The starting design was a nanobody (VHH) modeled against a PEGA domain-containing protein, lying across a patch of strands and loops.

Target sequence: MRARHHFHIEYLGHSISATVQTGDPGAVEVLVDGKETGNVTTHEDRTVLVRTELPTEPPVPVTVRATPGPGVPRCLLLGPDETEPHVMAPRIF

Starting nanobody: QVQLVESGGGMVQPGGSLRLSCAASGFTFSSHMMSWVRRAPGKGPEWVSTIFGRSSTTYYADSVKGRFTISRDNAKNTLYLQMNSLKPEDTALYYCARQTRDMYSSSLFDYWGQGTQVTVSS

This is the structural model for those sequences.
């Protein structure tokens, strides 16, 4: 059974969510304020980067770094220039 | 102590050009996205343009796209705005603003300069 793992963080007052579906192929889906902004197919447990931006003026670029495995899936949020990682909190759904 | 000091404003006729500068000190300049924001008489702040810390990535408000060019020189800790084809509606106090790196901030910008006046009139 392939599992779905949900992650969430608040950044500059915006909601950023990531869903990691494990498997081969797997997937990472990113939402900003409830709207899908990125979707990436994954292969094996390799880390992927999903680049998106906040709907601000100016736009603020952010990147979800998703690691499906090995082990428990993990997500980090990277701010502009892909620096200063922040752990995205797992959610039970 | 973070300081941002704008210069290069002035009076110019429509169709003219100006180049604004912002001297930055008291922080690692290359680590911050920097913006120009303007305030016309009797109006609120209007974002103009933004540039990434490592250069090359830029954003522009639709009202200035194609006429203004933002740039930076990280070795000189200086932000620039080249303004071409100026119009009377570009008349404003132009501020250099530093974008926050605090993910919990309620504001995108944490430090502002005092502004430099640009006046476009016949």
């Amino acid at each position: 059974m392939r599992a779905r793992h949900h992650f969430h963080i608040e950044y500059l007052g915006h909601s950023i969510s990531a869903t990691v579906q494990t498997g081969d192929p797997g997937a990472v889906e990113v939402l900003v304020d409830g709207k899908e902004t990125g979707n990436v197919t994954t292969h094996e447990d390799r880390t992927v980067l999903v680049r998106t931006e906040l709907p601000t003026e100016p736009p603020v670029p952010v990147t979800v770094r998703a690691t499906p495995g090995p082990g428990v899936p993990r997500c980090l949020l990277l701010g502009p220039d892909e620096t200063e990682p922040h752990v995205m909190a797992p959610r039970i759904f | 102590q973070v300081q941002l000091v704008e210069s290069g404003g002035g009076m110019v006729q429509p169709g003219g050009s100006l180049r604004l500068s912002c001297a930055a000190s008291g922080f690692t300049f290359s680590s911050h996205m920097m913006s120009w924001v303007r305030r016309a008489p009797g109006k609120g702040p209007e974002w103009v343009s933004t540039i990434f810390g490592r250069s090359s990535t830029t954003y522009y408000a639709d009202s200035v796209k194609g006429r203004f060019t933002i740039s930076r020189d990280n070795a000189k800790n200086t932000l620039y705005l080249q303004m071409n084809s100026l119009k009377p509606e570009d008349t404003a106090l132009y501020y250099c603003a530093r974008q926050t790196r605090d993910m919990y901030s309620s504001s995108l910008f944490d430090y502002w300069g005092q502004g430099t006046q640009v006046t476009v009139s016949s």

Each chain is numbered sequentially, not by an antibody scheme. The binder's framework residue W47, with T50, Y59 and F109, covered the target's E57–P59 loop, while binder M33 and F52 met target P61. In CDR3, R101 formed a salt bridge with target E84, and M103 lay against target I9, Y11 and H86, its backbone hydrogen-bonded to that of target L12.

All structures and binding effects here were computed, and none has been tested experimentally. Each round mutated the current lead, the best binder up to that point.

## Round 1: T50 and D102

T50->K with D102->W gave a predicted loss. T50 had rested on target P58 and D102 had grazed target L12, but the variant could not be placed reliably. A charged lysine may suit the nonpolar proline ring poorly, though tryptophan's bulk could also have been responsible.

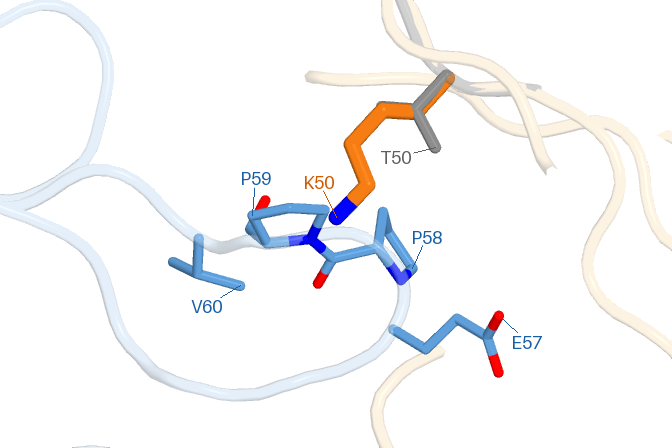
T50->K overlaid on the earlier pose near target E57–V60, with the old side chain gray, the new one orange and target residues blue. Only one of the repeated predictions is pictured each time, with dashes for its possible hydrogen bonds; the text goes by what most predictions agree on, which may be fewer bonds.

## Round 2: R54 and D102

Pairing R54->Q with D102->T produced a predicted loss against the start. The original residues only brushed target D81 and L12, respectively, and the variant's binding position was uncertain. Removing a positive charge near that aspartate may have mattered, but such light contacts explain little.

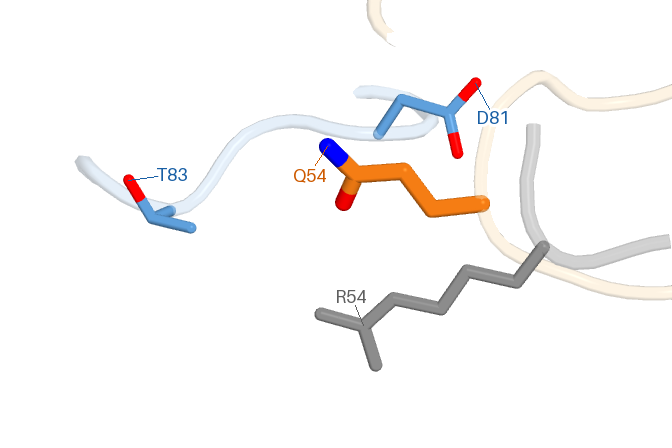
R54->Q beside target D81 and T83.

## Round 3: F52, Q99 and F109

F52->M, Q99->S and F109->Y brought a large predicted gain, and this variant became the current lead. M52 kept the contact with target P61 and also reached P80 and D81, while binder R54 gained a backbone hydrogen bond to that aspartate. S99 made no lasting contact, and Y109 held target P58 more loosely than F109 had. Flexible methionine plausibly fitted better than a rigid ring, although its effect was not isolated.

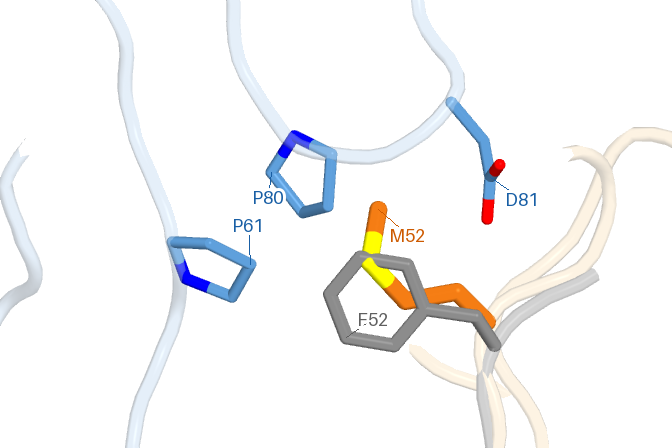
F52->M with target P61, P80 and D81.

## Round 4: T50 and R101

A large predicted loss followed T50->W and R101->N. In the current lead, T50 sat against target P58 and R101 skimmed target D81 and E82. No dependable complex emerged for the variant. Tryptophan may have crowded the proline, while asparagine removed a positive charge near acidic residues.

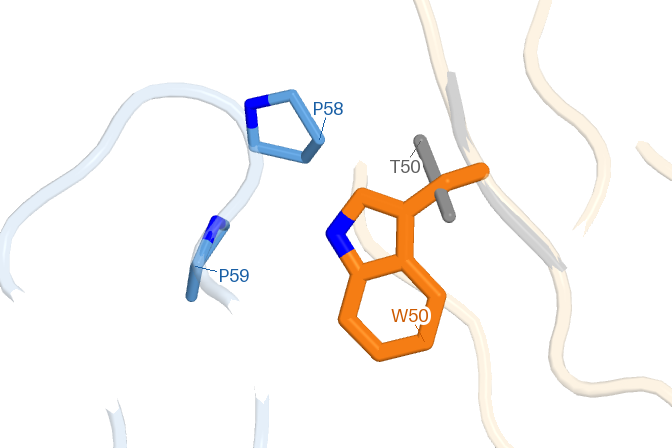
T50->W overlaid on the earlier pose, with target P58 and P59.

## Round 5: S31 and M103

S31->N and M103->F led to a large predicted loss. F103 added contacts with target E10 and L77 but lacked the backbone hydrogen bond to L12, and N31 lost a faint contact with target D81. Elsewhere, packing against target P59 and P80 weakened. The rigid ring may have won local contacts by shifting the rest of the binder.

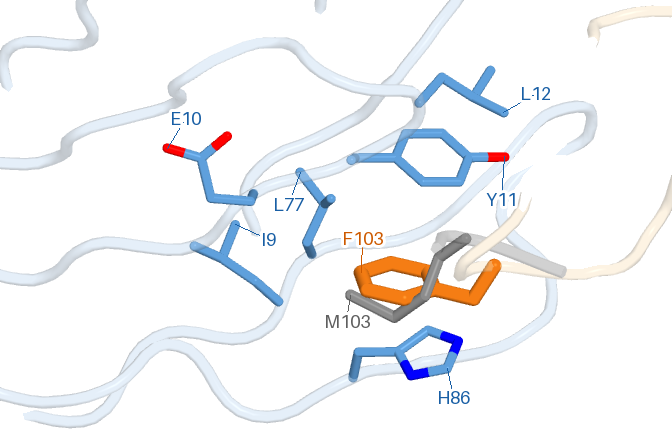
M103->F among target I9–L12, L77 and H86.

## Round 6: S31, S35 and R54

Together, S31->E, S35->W and R54->H caused a large predicted loss. R54 had hydrogen-bonded to target D81, with S31 close by, and S35 had just reached target P58. The variant found no convincing placement. Glutamate may have repelled the aspartate, or tryptophan may have overfilled a serine's space.

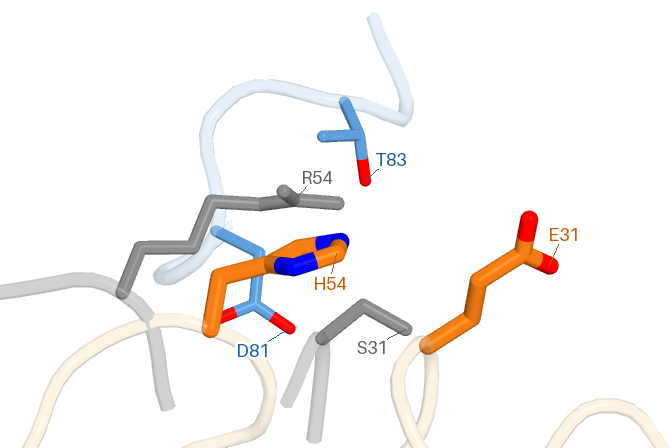
R54->H and S31->E near target D81 and T83.

## Round 7: M103 and Y109

For M103->I with Y109->I, the result was a large predicted loss. M103 had nestled against target I9, Y11 and H86, while Y109 lightly touched target E57 and P58. The new contacts could not be established. Isoleucine branches next to the backbone and may fit poorly where a slender methionine lay.

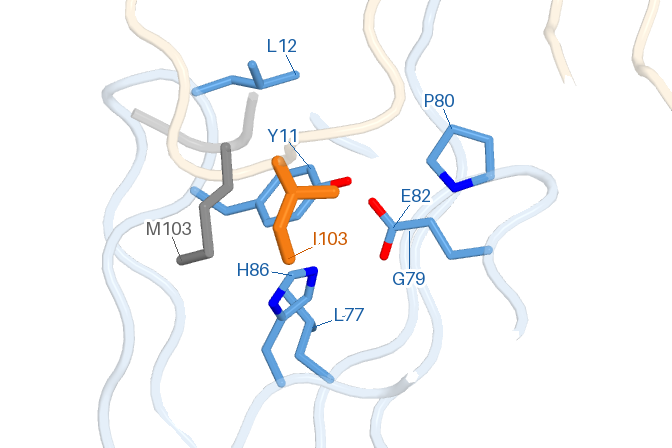
M103->I overlaid on the earlier pose, with target residues including Y11, L12 and H86.

## Round 8: S31 and M103

Combining S31->N with M103->V gave a large predicted loss. No trustworthy arrangement was found, but valine may be too short to replace methionine against target I9, Y11 and H86. Because S31->N also appeared in round 5, it could have contributed both times.

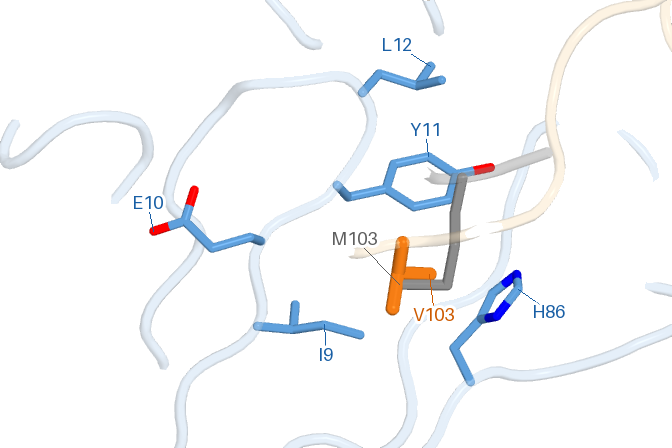
M103->V beside target I9–L12 and H86.

## Round 9: S31, S35 and T100

S31->M, S35->E and T100->H resulted in a large predicted loss. The original residues had made glancing contacts with target D81, P58 and L12, respectively, and the variant's placement was unresolved. All three replacements were larger, suggesting that a light contact need not mean spare room.

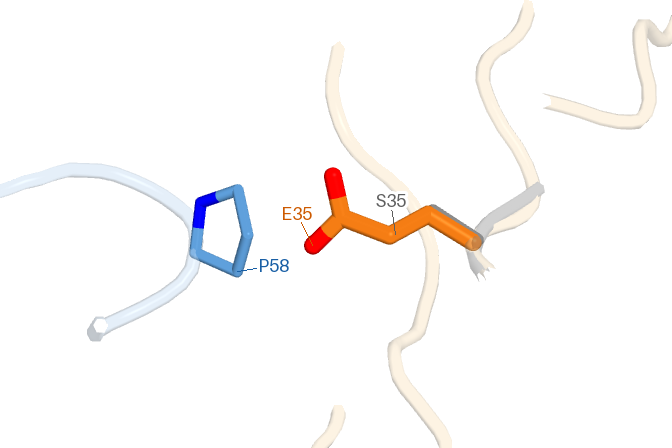
S35->E overlaid on the earlier pose near target P58.

## Round 10: T50 and Y109

T50->S and Y109->F yielded a predicted gain, and both were carried forward. S50 eased away from target P58, while the restored F109 and neighboring binder L108 settled against it. Trimming a methyl group and a hydroxyl may have let these nonpolar CDR3 side chains close around the proline.

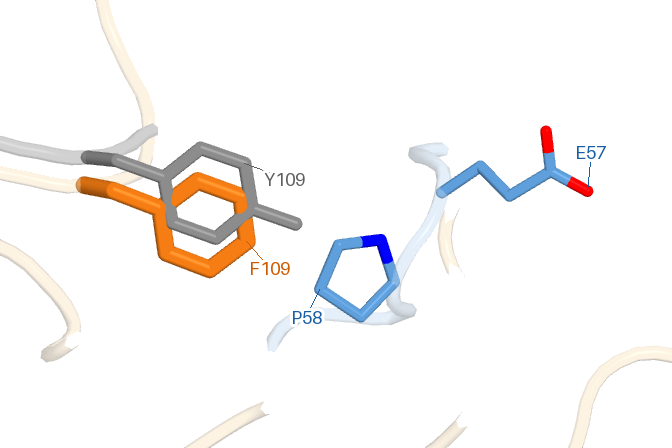
Y109->F with target E57 and P58.

## Round 11: G53 and M103

With G53->A and M103->V came a large predicted loss. A53 kept the backbone hydrogen bond to target D81 and added packing there. V103 preserved the bond to target L12 but no longer reached I9. Retaining these bonds was apparently insufficient, perhaps because methionine's length or glycine's flexibility was also needed.

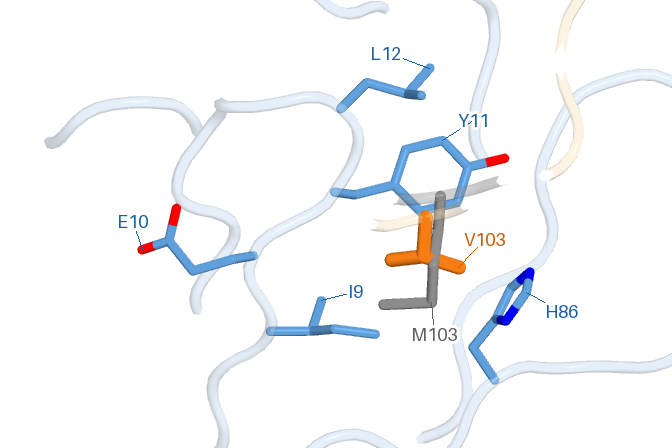
M103->V with target I9, E10, Y11, L12 and H86.

## Round 12: M33 and R54

M33->N plus R54->Y produced a large predicted loss. M33 had covered target P61 and P80, whereas N33 only skimmed P80 and D81. Y54 kept a backbone hydrogen bond to target D81, but its packing moved to T83. Binder S55 gained bonds to the aspartate, yet these seemingly could not offset the reduced coverage of the prolines.

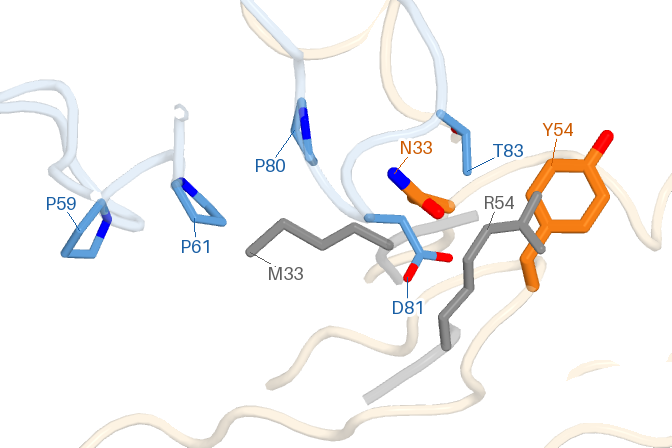
M33->N and R54->Y with target P59, P61, P80, D81 and T83.

## Round 13: S31, S50 and R101

The combination of S31->D, S50->T and R101->Y showed a large predicted loss. Y101 lacked arginine's hydrogen bond to the backbone of target D81, and D31 made no stable contact. T50 returned to target P58 as binder L108 left it. Making the binder more negative near an acidic patch may have added to the cost.

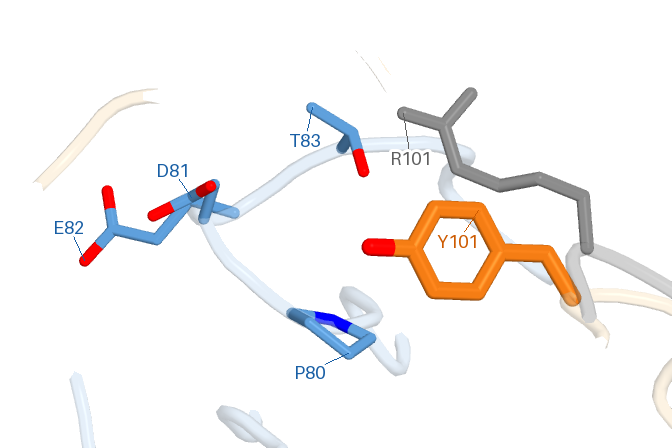
R101->Y alongside target P80–T83.

## Round 14: M52 and L108

M52->I and L108->I left predicted binding essentially unchanged, so the current lead stayed. I52 retained target P61 but gave up P80 and D81. I108 touched target T56 and V60 in addition to leucine's contact with P58. The two effects may have canceled.

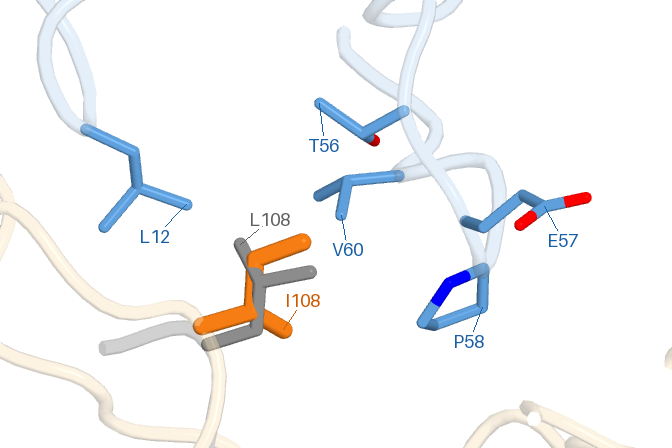
L108->I near target L12, T56, E57, P58 and V60.

## Round 15: G53 and Y59

Introducing G53->R and Y59->I meant a large predicted loss. R53 engaged target D81 more extensively than glycine had, but binder M33 lost its hold on target P61, P80 and D81. I59 scarcely reached target P59, where tyrosine had rested. Either added bulk or the missing aromatic ring could have unsettled the interface.

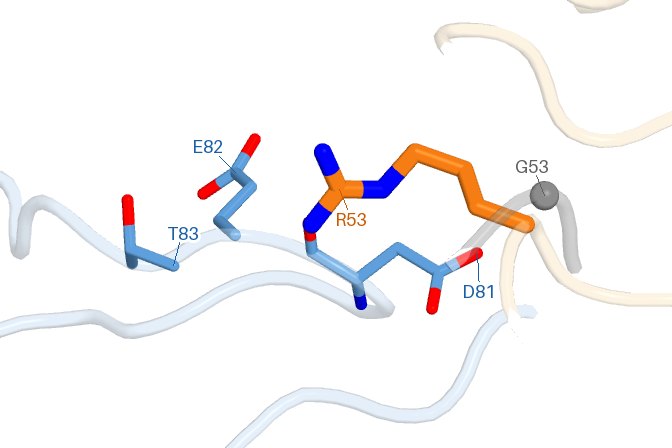
G53->R near target D81–T83, with the old binder overlaid on the new pose.

## Round 16: S99 and L108

S99->H with L108->I delivered a predicted gain and became the current lead. H99 rested on target P58, where serine had made no steady contact, and I108 again spanned target T56, P58 and V60. Unlike in round 14, binder M52 was retained, so fuller coverage of this loop probably came without a sacrifice elsewhere.

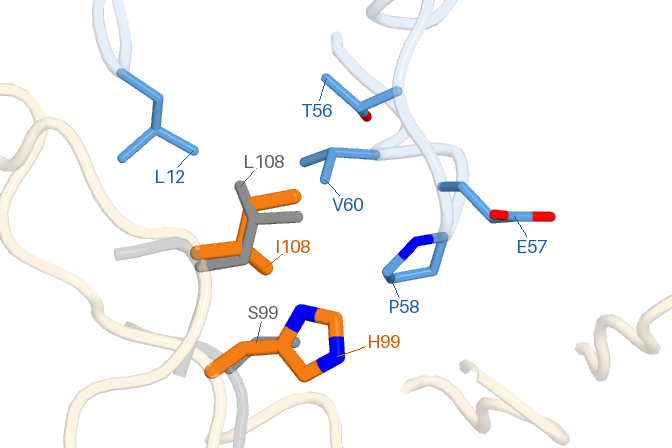
L108->I and S99->H with target L12, T56, E57, P58 and V60.

## Round 17: S50 and Y59

S50->A and Y59->I gave a large predicted loss. S50 had brushed target P58 and Y59 had lain against target P59, but the variant could not be positioned with confidence. Both variants carrying I59 fared poorly, which suggests a role for the aromatic ring, although neither tested it alone.

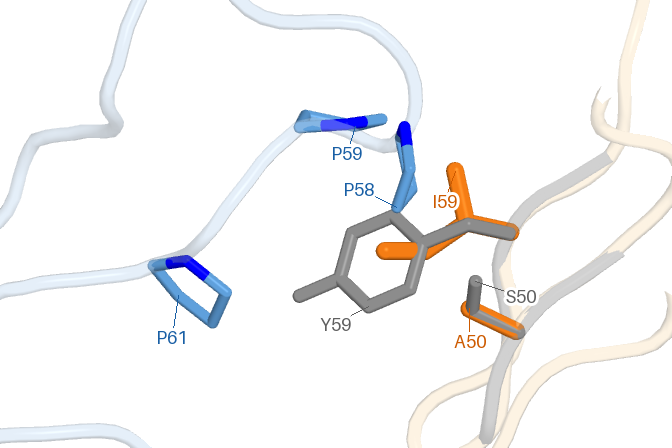
Y59->I and S50->A overlaid on the earlier pose, with target P58, P59 and P61.

## The final design

The round 16 variant was the best overall, with a confidently modeled interface and a large predicted gain over the start. Its net mutations were T50->S, F52->M, Q99->H and L108->I.

Final nanobody: QVQLVESGGGMVQPGGSLRLSCAASGFTFSSHMMSWVRRAPGKGPEWVSSIMGRSSTTYYADSVKGRFTISRDNAKNTLYLQMNSLKPEDTALYYCARHTRDMYSSSIFDYWGQGTQVTVSS

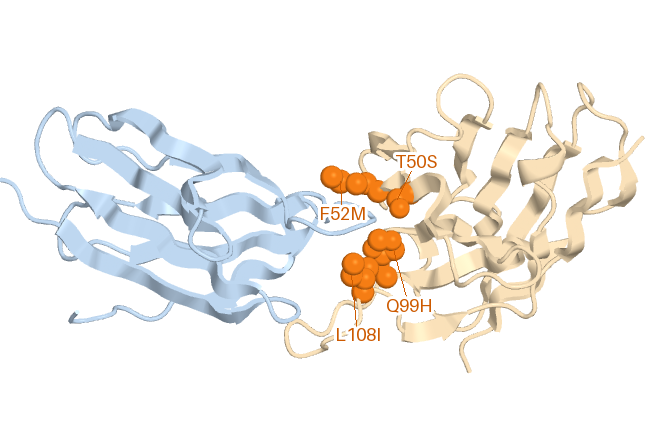
The final complex, with the target pale blue, the binder pale orange and side chains that differ from the start as orange spheres.

The predictions favored covering this target's prolines with nonpolar or aromatic side chains. Binder W47, H99, I108 and F109 surrounded target P58, binder Y59 met target P59, and the flexible M33 and M52 spanned target P61 and P80. They also favored a long, unbranched methionine at binder position 103, reaching target I9, Y11 and H86 while its backbone paired with L12. Polar contacts completed the site, with binder G53, R54 and S55 hydrogen-bonding to target D81 and binder R101 pairing with target E84.

Because mutations always came in groups, the cautions are inferences. In the binder, the predictions argued against bulky or charged residues at 35 and 50, acidic residues at 31, enlarging G53, removing the arginines at 54 and 101, and replacing M33, Y59 or M103. Added contacts appeared to help only when the rest of the interface largely held.